A binder for this site on a Fur family transcriptional regulator from Dyadobacter sp. 50-39 faces a mixed chemical problem. The site's helices and loops expose aromatic rings next to charged side chains, and covering a ring tends to be favorable, while burying a charge without a partner is costly. The binder here is a nanobody. All the structures and effects described come from a structural model, so they are plausible predictions that no experiment has verified.

Target sequence: MIQMIPTEISRTPVNAAQSVLVGKLRAYCHANNLRRHPKREMIVETLQSLAQGATADHLWELIYQRGPKISFAGLYYSLNWLIAAGFVEKQGQGKQMTVYRARL

Starting nanobody: QVQLQESGGGLVQAGGSLRLSCAASGTDISSYVMGWYRQAPGKQREWVAGIFRSGIPMYADFVKGRFTISRDNAKNTVFLQMNSLKPEDTAVYYCNRIGSLYDGNAWPWGKGTQVTVSS

A model of the two together, with the target as the first chain:
């Protein structure tokens, strides 16, 4: 679909591959009778595109540049929720800064 | 341990300018989003400005246009240039890492630097 319709599709073939995890998150929320949370979807989408993950400070800047307002508190709460739900993992035990990655 | 030392405050007439500095030690601030806060007597500490690792600034609505935040990572220092000062800007000003309250590794607050703007 694809290379032919760039107008909506600035989020296109790479986005379609990246939207798999967003799709899983949406299915998880539906199955558990939970409301969708678009900012959590953006977080997993952003992390999925980062092979080496990101610190919270780095991730906040990336999300801030995309336009939606999210506080650092909101980001931190969302990350903890996503970890508990199995969509994000944190790494860097014993390190000064925690790195977050998309799980699977 | 992390220490933060604010300086550059003082007494200035309305319309005047001050440049605040925040020197950090015990850590490298280049990896962190840094911020300035202020606390007037009897009020809670409030966020004033922030600066991402890249140098992109953020401002509270009430100070945008009058203040400029910057950082010099080589000197491990954050600055706040304050222009067009108003009596309402009178407060003790503090710096800290914006994430300090949330990630379990709180940085201690410095003593702050007093800014007093006379009418």
């Amino acid at each position: 679909m694809i290379q032919m319709i760039p107008t909506e599709i600035s989020r296109t073939p790479v986005n379609a591959a990246q939207s798999v995890l967003v799709g899983k998150l949406r299915a998880y929320c539906h199955a558990n009778n939970l409301r969708r949370h678009p900012k959590r979807e953006m977080i997993v989408e952003t992390l999925q595109s980062l092979a080496q993950g990101a610190t919270a400070d780095h991730l906040w800047e990336l999300i801030y540049q995309r336009g939606p307002k999210i506080s650092f508190a909101g980001l931190y709460y969302s990350l903890n929720w996503l970890i508990a739900a199995g969509f994000v993992e944190k790494q860097g035990q014993g390190k000064q800064m925690t790195v977050y990655r998309a799980r699977l | 341990q992390v220490q933060l030392q604010e300086s550059g405050g003082g007494l200035v007439q309305a319309g005047g300018s001050l440049r605040l500095s925040c020197a950090a030690s015990g850590t490298d601030i280049s990896s962190y989003v840094m911020g300035w806060y202020r606390q007037a007597p009897g009020k809670q500490r409030e966020w004033v400005a922030g600066i991402f690792r890249s140098g992109i600034p953020m401002y509270a609505d009430f100070v945008k246009g009058r203040f400029t935040i910057s950082r010099d990572n080589a000197k491990n220092t954050v600055f706040l240039q304050m222009n067009s000062l108003k009596p309402e800007d009178t407060a003790v000003y503090y710096c800290n890492r914006i994430g300090s309250l949330y990630d379990g590794n709180a940085w201690p607050w410095g003593k702050g630097t007093q800014v007093t703007v006379s009418s």

Numbering is sequential along each chain and follows no antibody scheme. Substitutions are always in the nanobody, and the residues they touch are the target's. Each design is made from, and compared with, the best so far, called the working design.

## Design 1: Ser31Thr and Ser54Lys

Ser31 in CDR1 rests against target Met97, and Ser54 in CDR2 hydrogen-bonds to target Glu61. With threonine and lysine in their places, predicted binding is reduced. Thr31 only grazes Asp57 and Met97, and Lys54 hardly meets Glu61. Nanobody Arg53 gains a salt bridge to Glu61, and the hydrogen bond to target Tyr76 passes from nanobody Tyr102 to Asp103. Lysine may be too long for serine's close approach. The starting nanobody remains the working design.

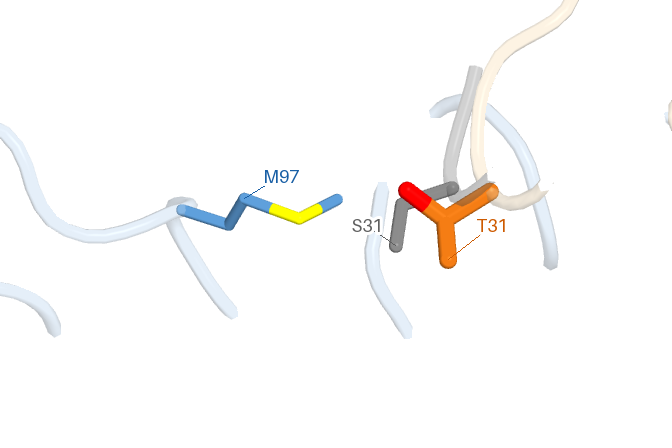
Ser31Thr near target Met97, with the old side chain gray, the new one orange and the target blue. These views use one predicted model apiece and draw its polar contacts as dashes; only those that persist from model to model count as bonds in the text.

## Design 2: Ser31Lys and Tyr102Ile

Ser31 touches target Met97, while Tyr102 in CDR3 covers target Phe72, Ala73 and Tyr76 and makes a backbone hydrogen bond to Tyr76. The modelled interface improves, and both substitutions are kept. Lys31 still meets Met97, and Ile102 covers the same patch without the bond. Nanobody Arg53 now reaches Asp57, and Ile56 reaches Gln65. These added contacts may explain the gain.

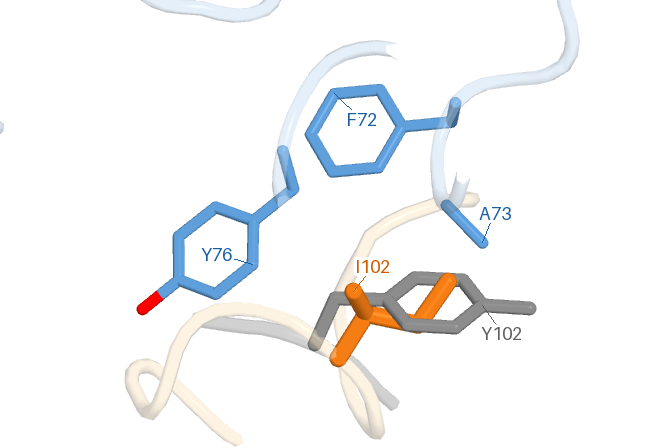
Tyr102Ile beside target Phe72, Ala73 and Tyr76.

## Design 3: Tyr32Arg and Ile56Phe

Tyr32 in CDR1 lies against target Met97, and Ile56 in CDR2 against target Gln65. Computed binding goes up, making this the working design. Arg32 keeps the Met97 contact and hydrogen-bonds to the backbone of Gln96, while Phe56 turns to Tyr64. Either the new bond or the meeting of rings could be responsible.

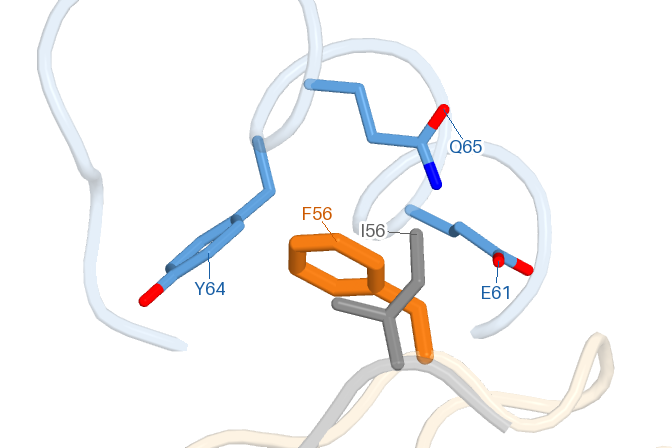
Ile56Phe among target Glu61, Tyr64 and Gln65.

## Design 4: Lys31His and Phe52Met

Lys31 touches target Met97, and Phe52 in CDR2 sits against target Trp60, Glu61 and Tyr64. Predicted binding is greatly reduced, so neither substitution stays. The model cannot place the nanobody reliably, leaving no new contacts to read. Flexible methionine may be a poor replacement for a flat ring among aromatics, though His31 could contribute.

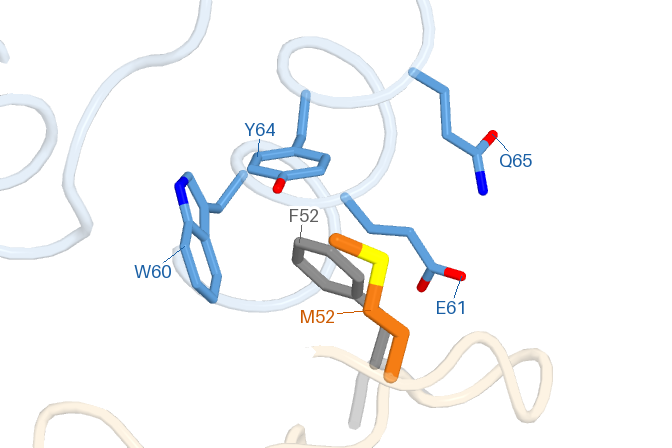
Phe52Met with target Trp60, Glu61, Tyr64 and Gln65.

## Design 5: Phe56Arg, Met58Thr and Ile102His

Phe56 touches target Tyr64, Met58 in CDR2 touches Trp60 and Tyr64, and Ile102 covers Phe72, Ala73 and Tyr76. Predicted binding is improved, and all three substitutions enter the working design.

Arg56 stays against Tyr64, and Thr58 keeps methionine's contacts while adding a hydrogen bond to Tyr64. His102 meets Phe72 and Tyr76 and restores the backbone bond to Tyr76. The pose also shifts: nanobody Arg32 forms a salt bridge with Asp57, and Arg53 gains a hydrogen bond to His58 and a backbone bond to Glu61. Lys31 leaves Met97, and Arg53 leaves Asp57. The richer polar network probably helps, but no single substitution can take the credit.

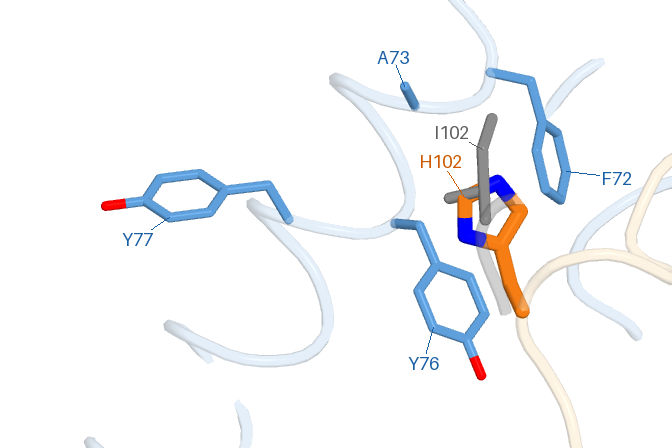
Ile102His beside target Phe72, Ala73, Tyr76 and Tyr77.

## Design 6: Phe52Asn, Arg53Tyr and Asp103Ile

Phe52 lies against target Trp60, Glu61 and Tyr64. Arg53 bonds to target His58 and Glu61, including a salt bridge to the latter, and Asp103 in CDR3 skims Tyr76. Computed binding goes down steeply, and the working design stands. No dependable pose emerges, perhaps because CDR2 loses its ring at 52 and its charge at 53 together.

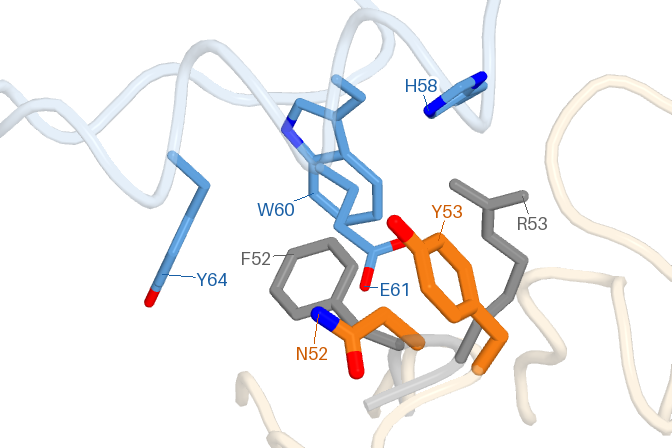
Arg53Tyr and Phe52Asn, overlaid on the earlier pose, with target His58, Trp60, Glu61 and Tyr64.

## Design 7: Arg53Asn and Ser54Asn

Arg53 engages target His58 and Glu61, and Ser54 makes a backbone hydrogen bond to Glu61. The modelled interface deteriorates severely, and the pair is dropped. The nanobody's position becomes uncertain. Asparagine can form hydrogen bonds, but it lacks the reach and charge that probably suit arginine to Glu61.

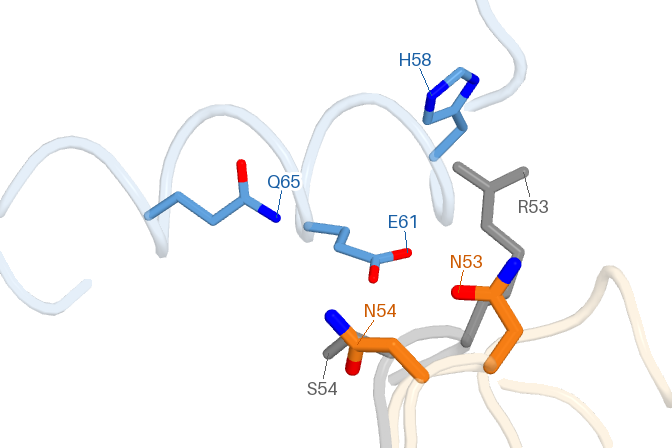
Arg53Asn and Ser54Asn, overlaid on the earlier pose, with target His58, Glu61 and Gln65.

## Design 8: Phe52Gly, Ser54Ala and Arg97Leu

Phe52 meets target Trp60, Glu61 and Tyr64, Ser54 bonds to Glu61, and Arg97 in CDR3 touches target Met97. There is a large reduction in predicted binding, so nothing carries forward. The model finds no convincing arrangement. Glycine would leave a gap where the ring sat, a likely cause that cannot be separated from the other substitutions.

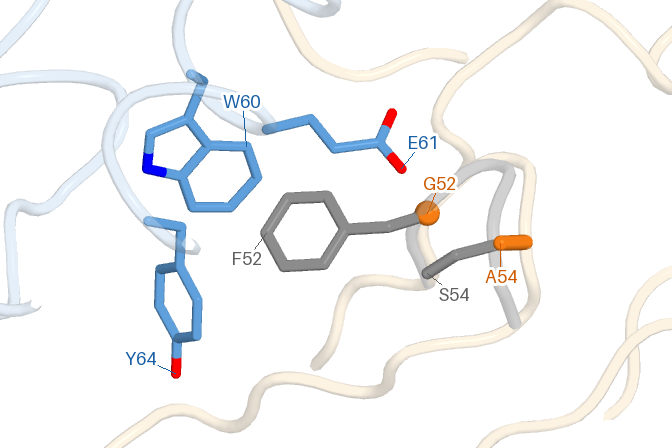
Phe52Gly and Ser54Ala, overlaid on the earlier pose, with target Trp60, Glu61 and Tyr64.

## Design 9: Arg97His, Gly99Ser and Asn105Arg

In CDR3, Arg97 and Asn105 touch target Met97, Asn105 hydrogen-bonds to the backbone of target Gln96, and Gly99 brushes Phe72. Computed binding goes down, and the substitutions are discarded. His97 retains Met97, and Ser99 settles against Phe72. Arg105 touches target Gly92 and Gln96 and bonds to Thr98 and the Gly94 backbone. However, Asp61 in the nanobody framework loses a salt bridge to target Lys69. That loss, with Asn105's original bond, may outweigh the additions.

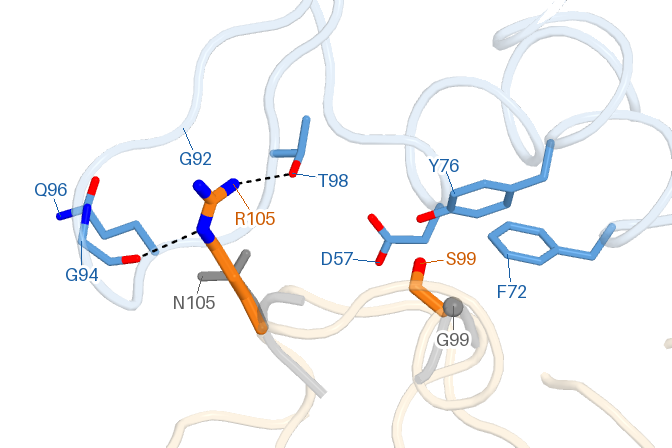
Asn105Arg and Gly99Ser with target Phe72, Gly92, Gly94, Gln96 and Thr98.

## Design 10: Thr58Leu and Tyr59Asp

Thr58 touches target Trp60 and Tyr64 and hydrogen-bonds to the latter, while Tyr59 in CDR2 grazes target Lys69. Predicted binding is reduced, leaving the working design in place. Leu58 touches both rings but has no hydroxyl for the bond, which may account for the loss. Asp59 finds no lasting partner, despite having the opposite charge to Lys69.

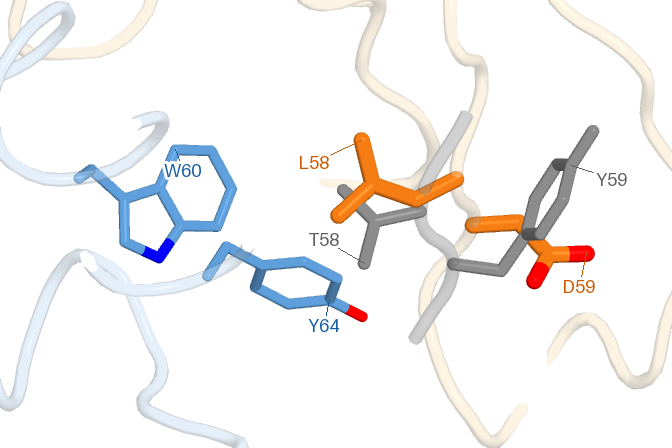
Thr58Leu and Tyr59Asp, with target Trp60 and Tyr64.

## Design 11: Arg97Ile and Ile98Leu

Arg97 touches target Met97, and Ile98 in CDR3 lies against target Trp60 and Phe72. The modelled interface deteriorates sharply, and both are rejected. The new side chains keep the same partners, and nanobody Val33 gains Glu61. Yet the bond from Ser54 to Glu61, the bridge to Lys69 and His102's contact with Phe72 all vanish. Altered shape or charge in CDR3 may disturb how the whole nanobody sits.

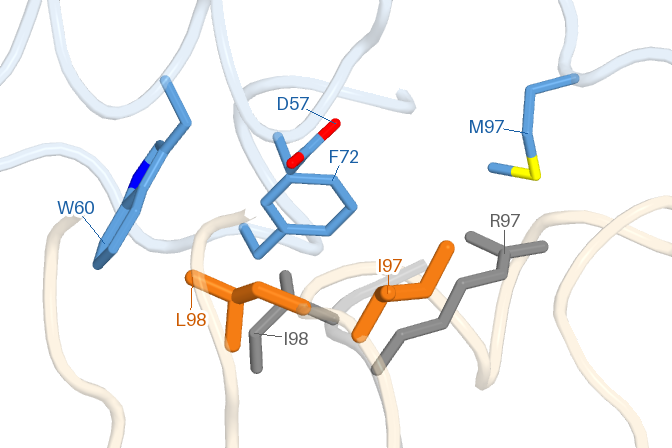
Ile98Leu and Arg97Ile with target Asp57, Trp60, Phe72 and Met97.

## Design 12: Arg32Gly and Ser54Lys

Arg32 forms a salt bridge with target Asp57, and Ser54 bonds to target Glu61. Predicted binding is much reduced, and the pair is set aside. No trustworthy pose remains. Glycine cannot pair with Asp57 and may loosen CDR1, while Lys54 was also part of the reduction in design 1.

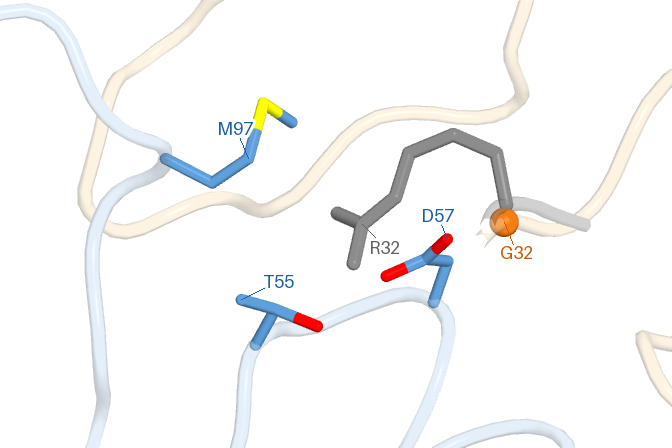
Arg32Gly, overlaid on the earlier pose, with target Thr55, Asp57 and Met97.

## Design 13: Phe52Ala, Arg56Phe and Thr58Leu

All three original residues touch target Tyr64. Phe52 and Thr58 also meet Trp60, and Phe52 meets Glu61. Computed binding goes far down, so the working design holds. The model cannot settle on a placement. Phe56 and Leu58 each appeared earlier in well-defined complexes, which casts suspicion on Ala52 without isolating it.

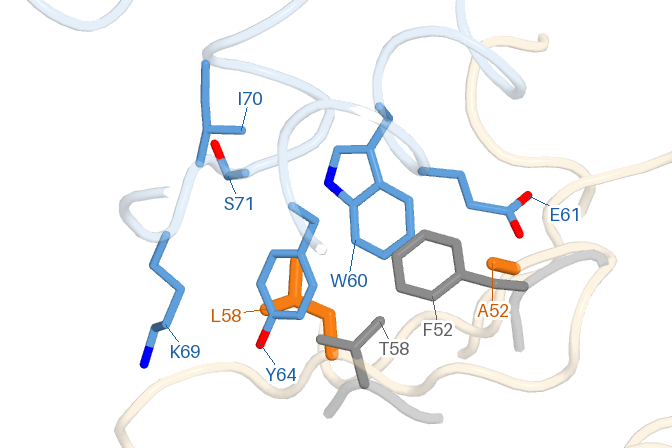
Thr58Leu and Phe52Ala with target Trp60, Glu61 and Tyr64.

## Design 14: Arg32Ser, Arg53Gly and Arg56Gly

These arginines engage, in order, target Asp57, His58 with Glu61, and Tyr64. Without them the modelled interface deteriorates greatly, so the arginines stay. Ser32 and Gly53 only skim the acids, and Gly56 has no stable contact. The pose shifts, nanobody Arg97 leaves Met97 to pair with Asp57, and both Ser54's bond and the bridge to Lys69 break. The replacement salt bridge apparently cannot compensate.

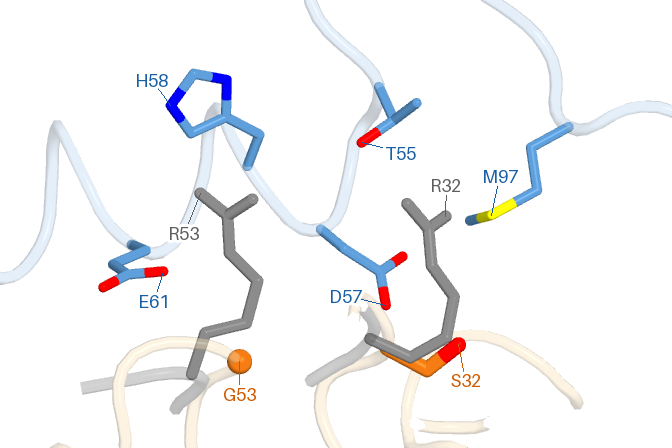
Arg53Gly and Arg32Ser with target Asp57, His58 and Glu61.

## Design 15: Gly99Phe and Asp103Gly

Gly99 lightly touches target Phe72, and Asp103 lightly touches target Tyr76. Predicted binding is heavily reduced, and neither is adopted. Phe99 reaches target Ala56, Asp57, Trp60, Phe72 and Leu75, nanobody Trp47 gains Phe72, and Gly103 loses touch. Meanwhile, Arg53 loses its hydrogen bonds to His58 and Glu61, and Arg97 leaves Met97. The bulky ring may act as a wedge, adding local contact at the expense of bonds elsewhere.

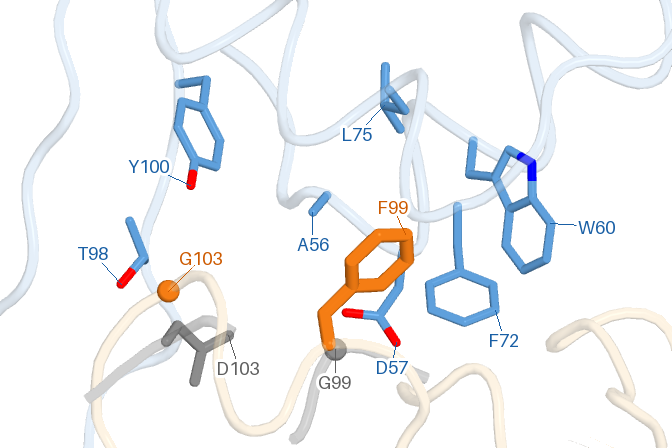
Gly99Phe and Asp103Gly with target Ala56, Asp57, Trp60, Phe72 and Leu75.

## Design 16: Arg53Tyr and Arg56Glu

Arg53 bonds to target His58 and Glu61, and Arg56 lies along target Tyr64. Computed binding goes down by a wide margin, and the working design is retained. Tyr53 hydrogen-bonds to Asp57, touches His58 and Glu61 and keeps the backbone bond, but cannot form a salt bridge. Glu56 scarcely reaches Tyr64 and Gln65, and the bridge to Lys69 is lost. Making CDR2 more negative probably works against the target's acidic helix.

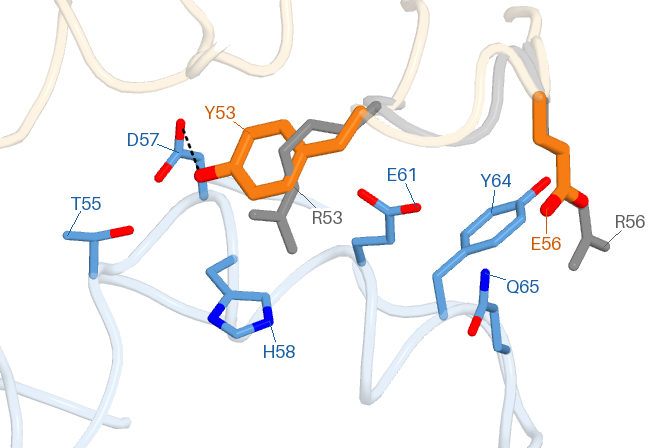
Arg53Tyr and Arg56Glu with target Asp57, His58, Glu61, Tyr64 and Gln65.

## Design 17: Arg32Tyr, Phe52Leu and His102Tyr

Arg32 pairs with target Asp57, Phe52 meets Trp60, Glu61 and Tyr64, and His102 meets Phe72 and Tyr76. The modelled interface deteriorates drastically, and all three are abandoned. The pose is unresolved. Both tyrosines were present in the starting nanobody, which suggests that leucine does not replace the ring at 52, although the lost salt bridge may also matter.

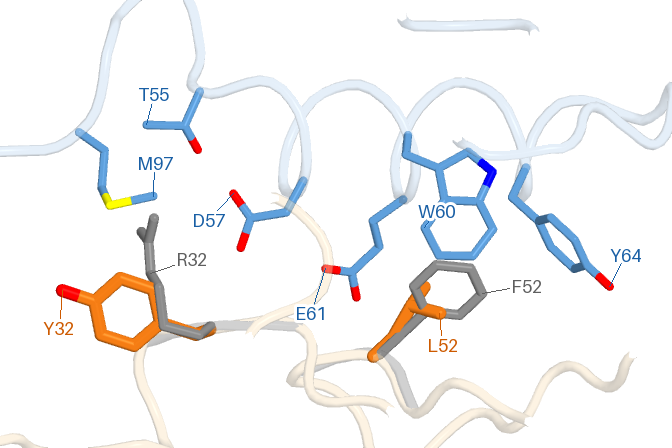
Phe52Leu and Arg32Tyr, overlaid on the earlier pose, with target Asp57, Trp60, Glu61 and Tyr64.

## Design 18: Thr58Ile and His102Tyr

Thr58 touches target Trp60 and bonds to Tyr64, while His102 touches target Phe72 and makes a backbone bond to Tyr76. Predicted binding is reduced, so threonine and histidine remain. Tyr102 keeps histidine's interactions and adds Ala73, and nanobody Asn105 gains contact with Gln96. Ile58 touches both rings without the hydrogen bond, and the bridge to Lys69 disappears. As in design 10, the missing hydroxyl is a plausible cause.

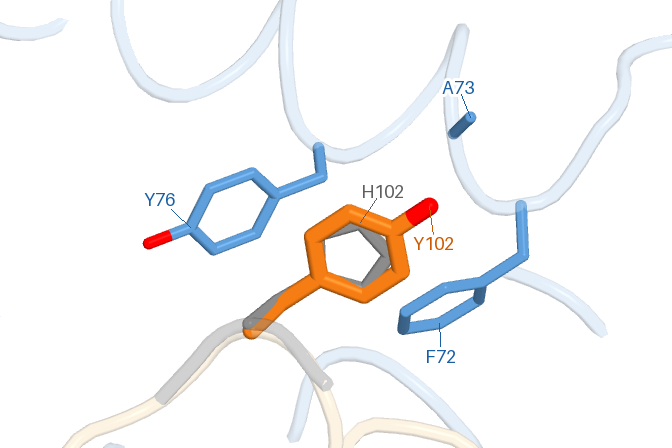
His102Tyr beside target Phe72, Ala73 and Tyr76.

## Design 19: Arg53Lys, Ile98Val and Gly99Val

Arg53 engages target His58 and Glu61, Ile98 rests on Trp60 and Phe72, and Gly99 brushes Phe72. Computed binding goes down markedly, and none is kept. The model offers no secure placement. Lysine preserves the charge but lacks arginine's broad hydrogen-bonding group, while the valines may underfill position 98 and crowd position 99.

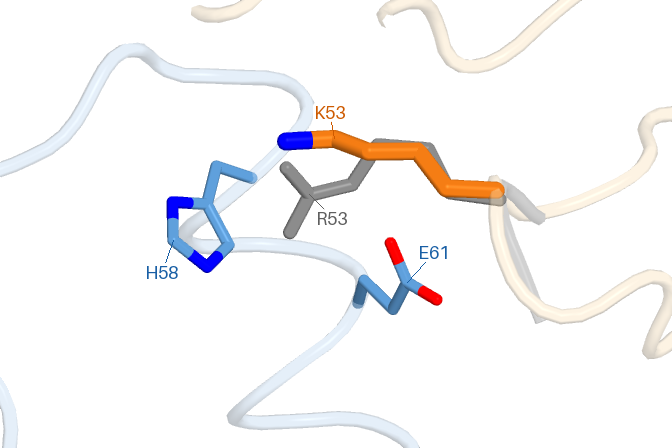
Arg53Lys, overlaid on the earlier pose, with target His58 and Glu61.

## What the target wants

The best overall is design 5, which differs from the start by Ser31Lys, Tyr32Arg, Ile56Arg, Met58Thr and Tyr102His. Its predicted binding is greatly improved over the start, and its interface is modelled with confidence.

Final nanobody: QVQLQESGGGLVQAGGSLRLSCAASGTDISKRVMGWYRQAPGKQREWVAGIFRSGRPTYADFVKGRFTISRDNAKNTVFLQMNSLKPEDTAVYYCNRIGSLHDGNAWPWGKGTQVTVSS

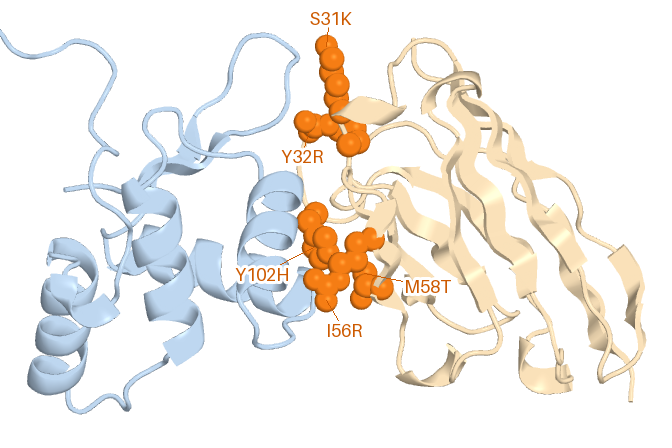
The whole final complex, with the target pale blue, the nanobody pale orange and side chains that differ from the start as orange spheres.

The predictions favor close cover of the target's rings, bordered by matched charges. On the nanobody, that means an aromatic Phe52 against target Trp60 and Tyr64, a branched Ile98 against Trp60 and Phe72, and a small hydroxyl-bearing Thr58 that bonds to Tyr64. Arg56 also lies along Tyr64, and Val33 touches Trp60 while making a backbone bond to Asp57. Position 102 covers Phe72 and Tyr76, with histidine in the best design, though isoleucine and tyrosine also reach both.

The favored polar pairs are nanobody Arg32 with target Asp57, Arg53 with His58 and Glu61, Ser54 with Glu61, and framework Asp61 with Lys69. Nanobody Arg97 and Asn105 hold the target loop around Gln96 and Met97.

The predictions argue against removing the ring at 52, stripping positive charge from CDR1 and CDR2, putting lysine at 54 or a purely hydrophobic side chain at 58, and enlarging Gly99. Since substitutions always come in groups here, each of these preferences is an inference.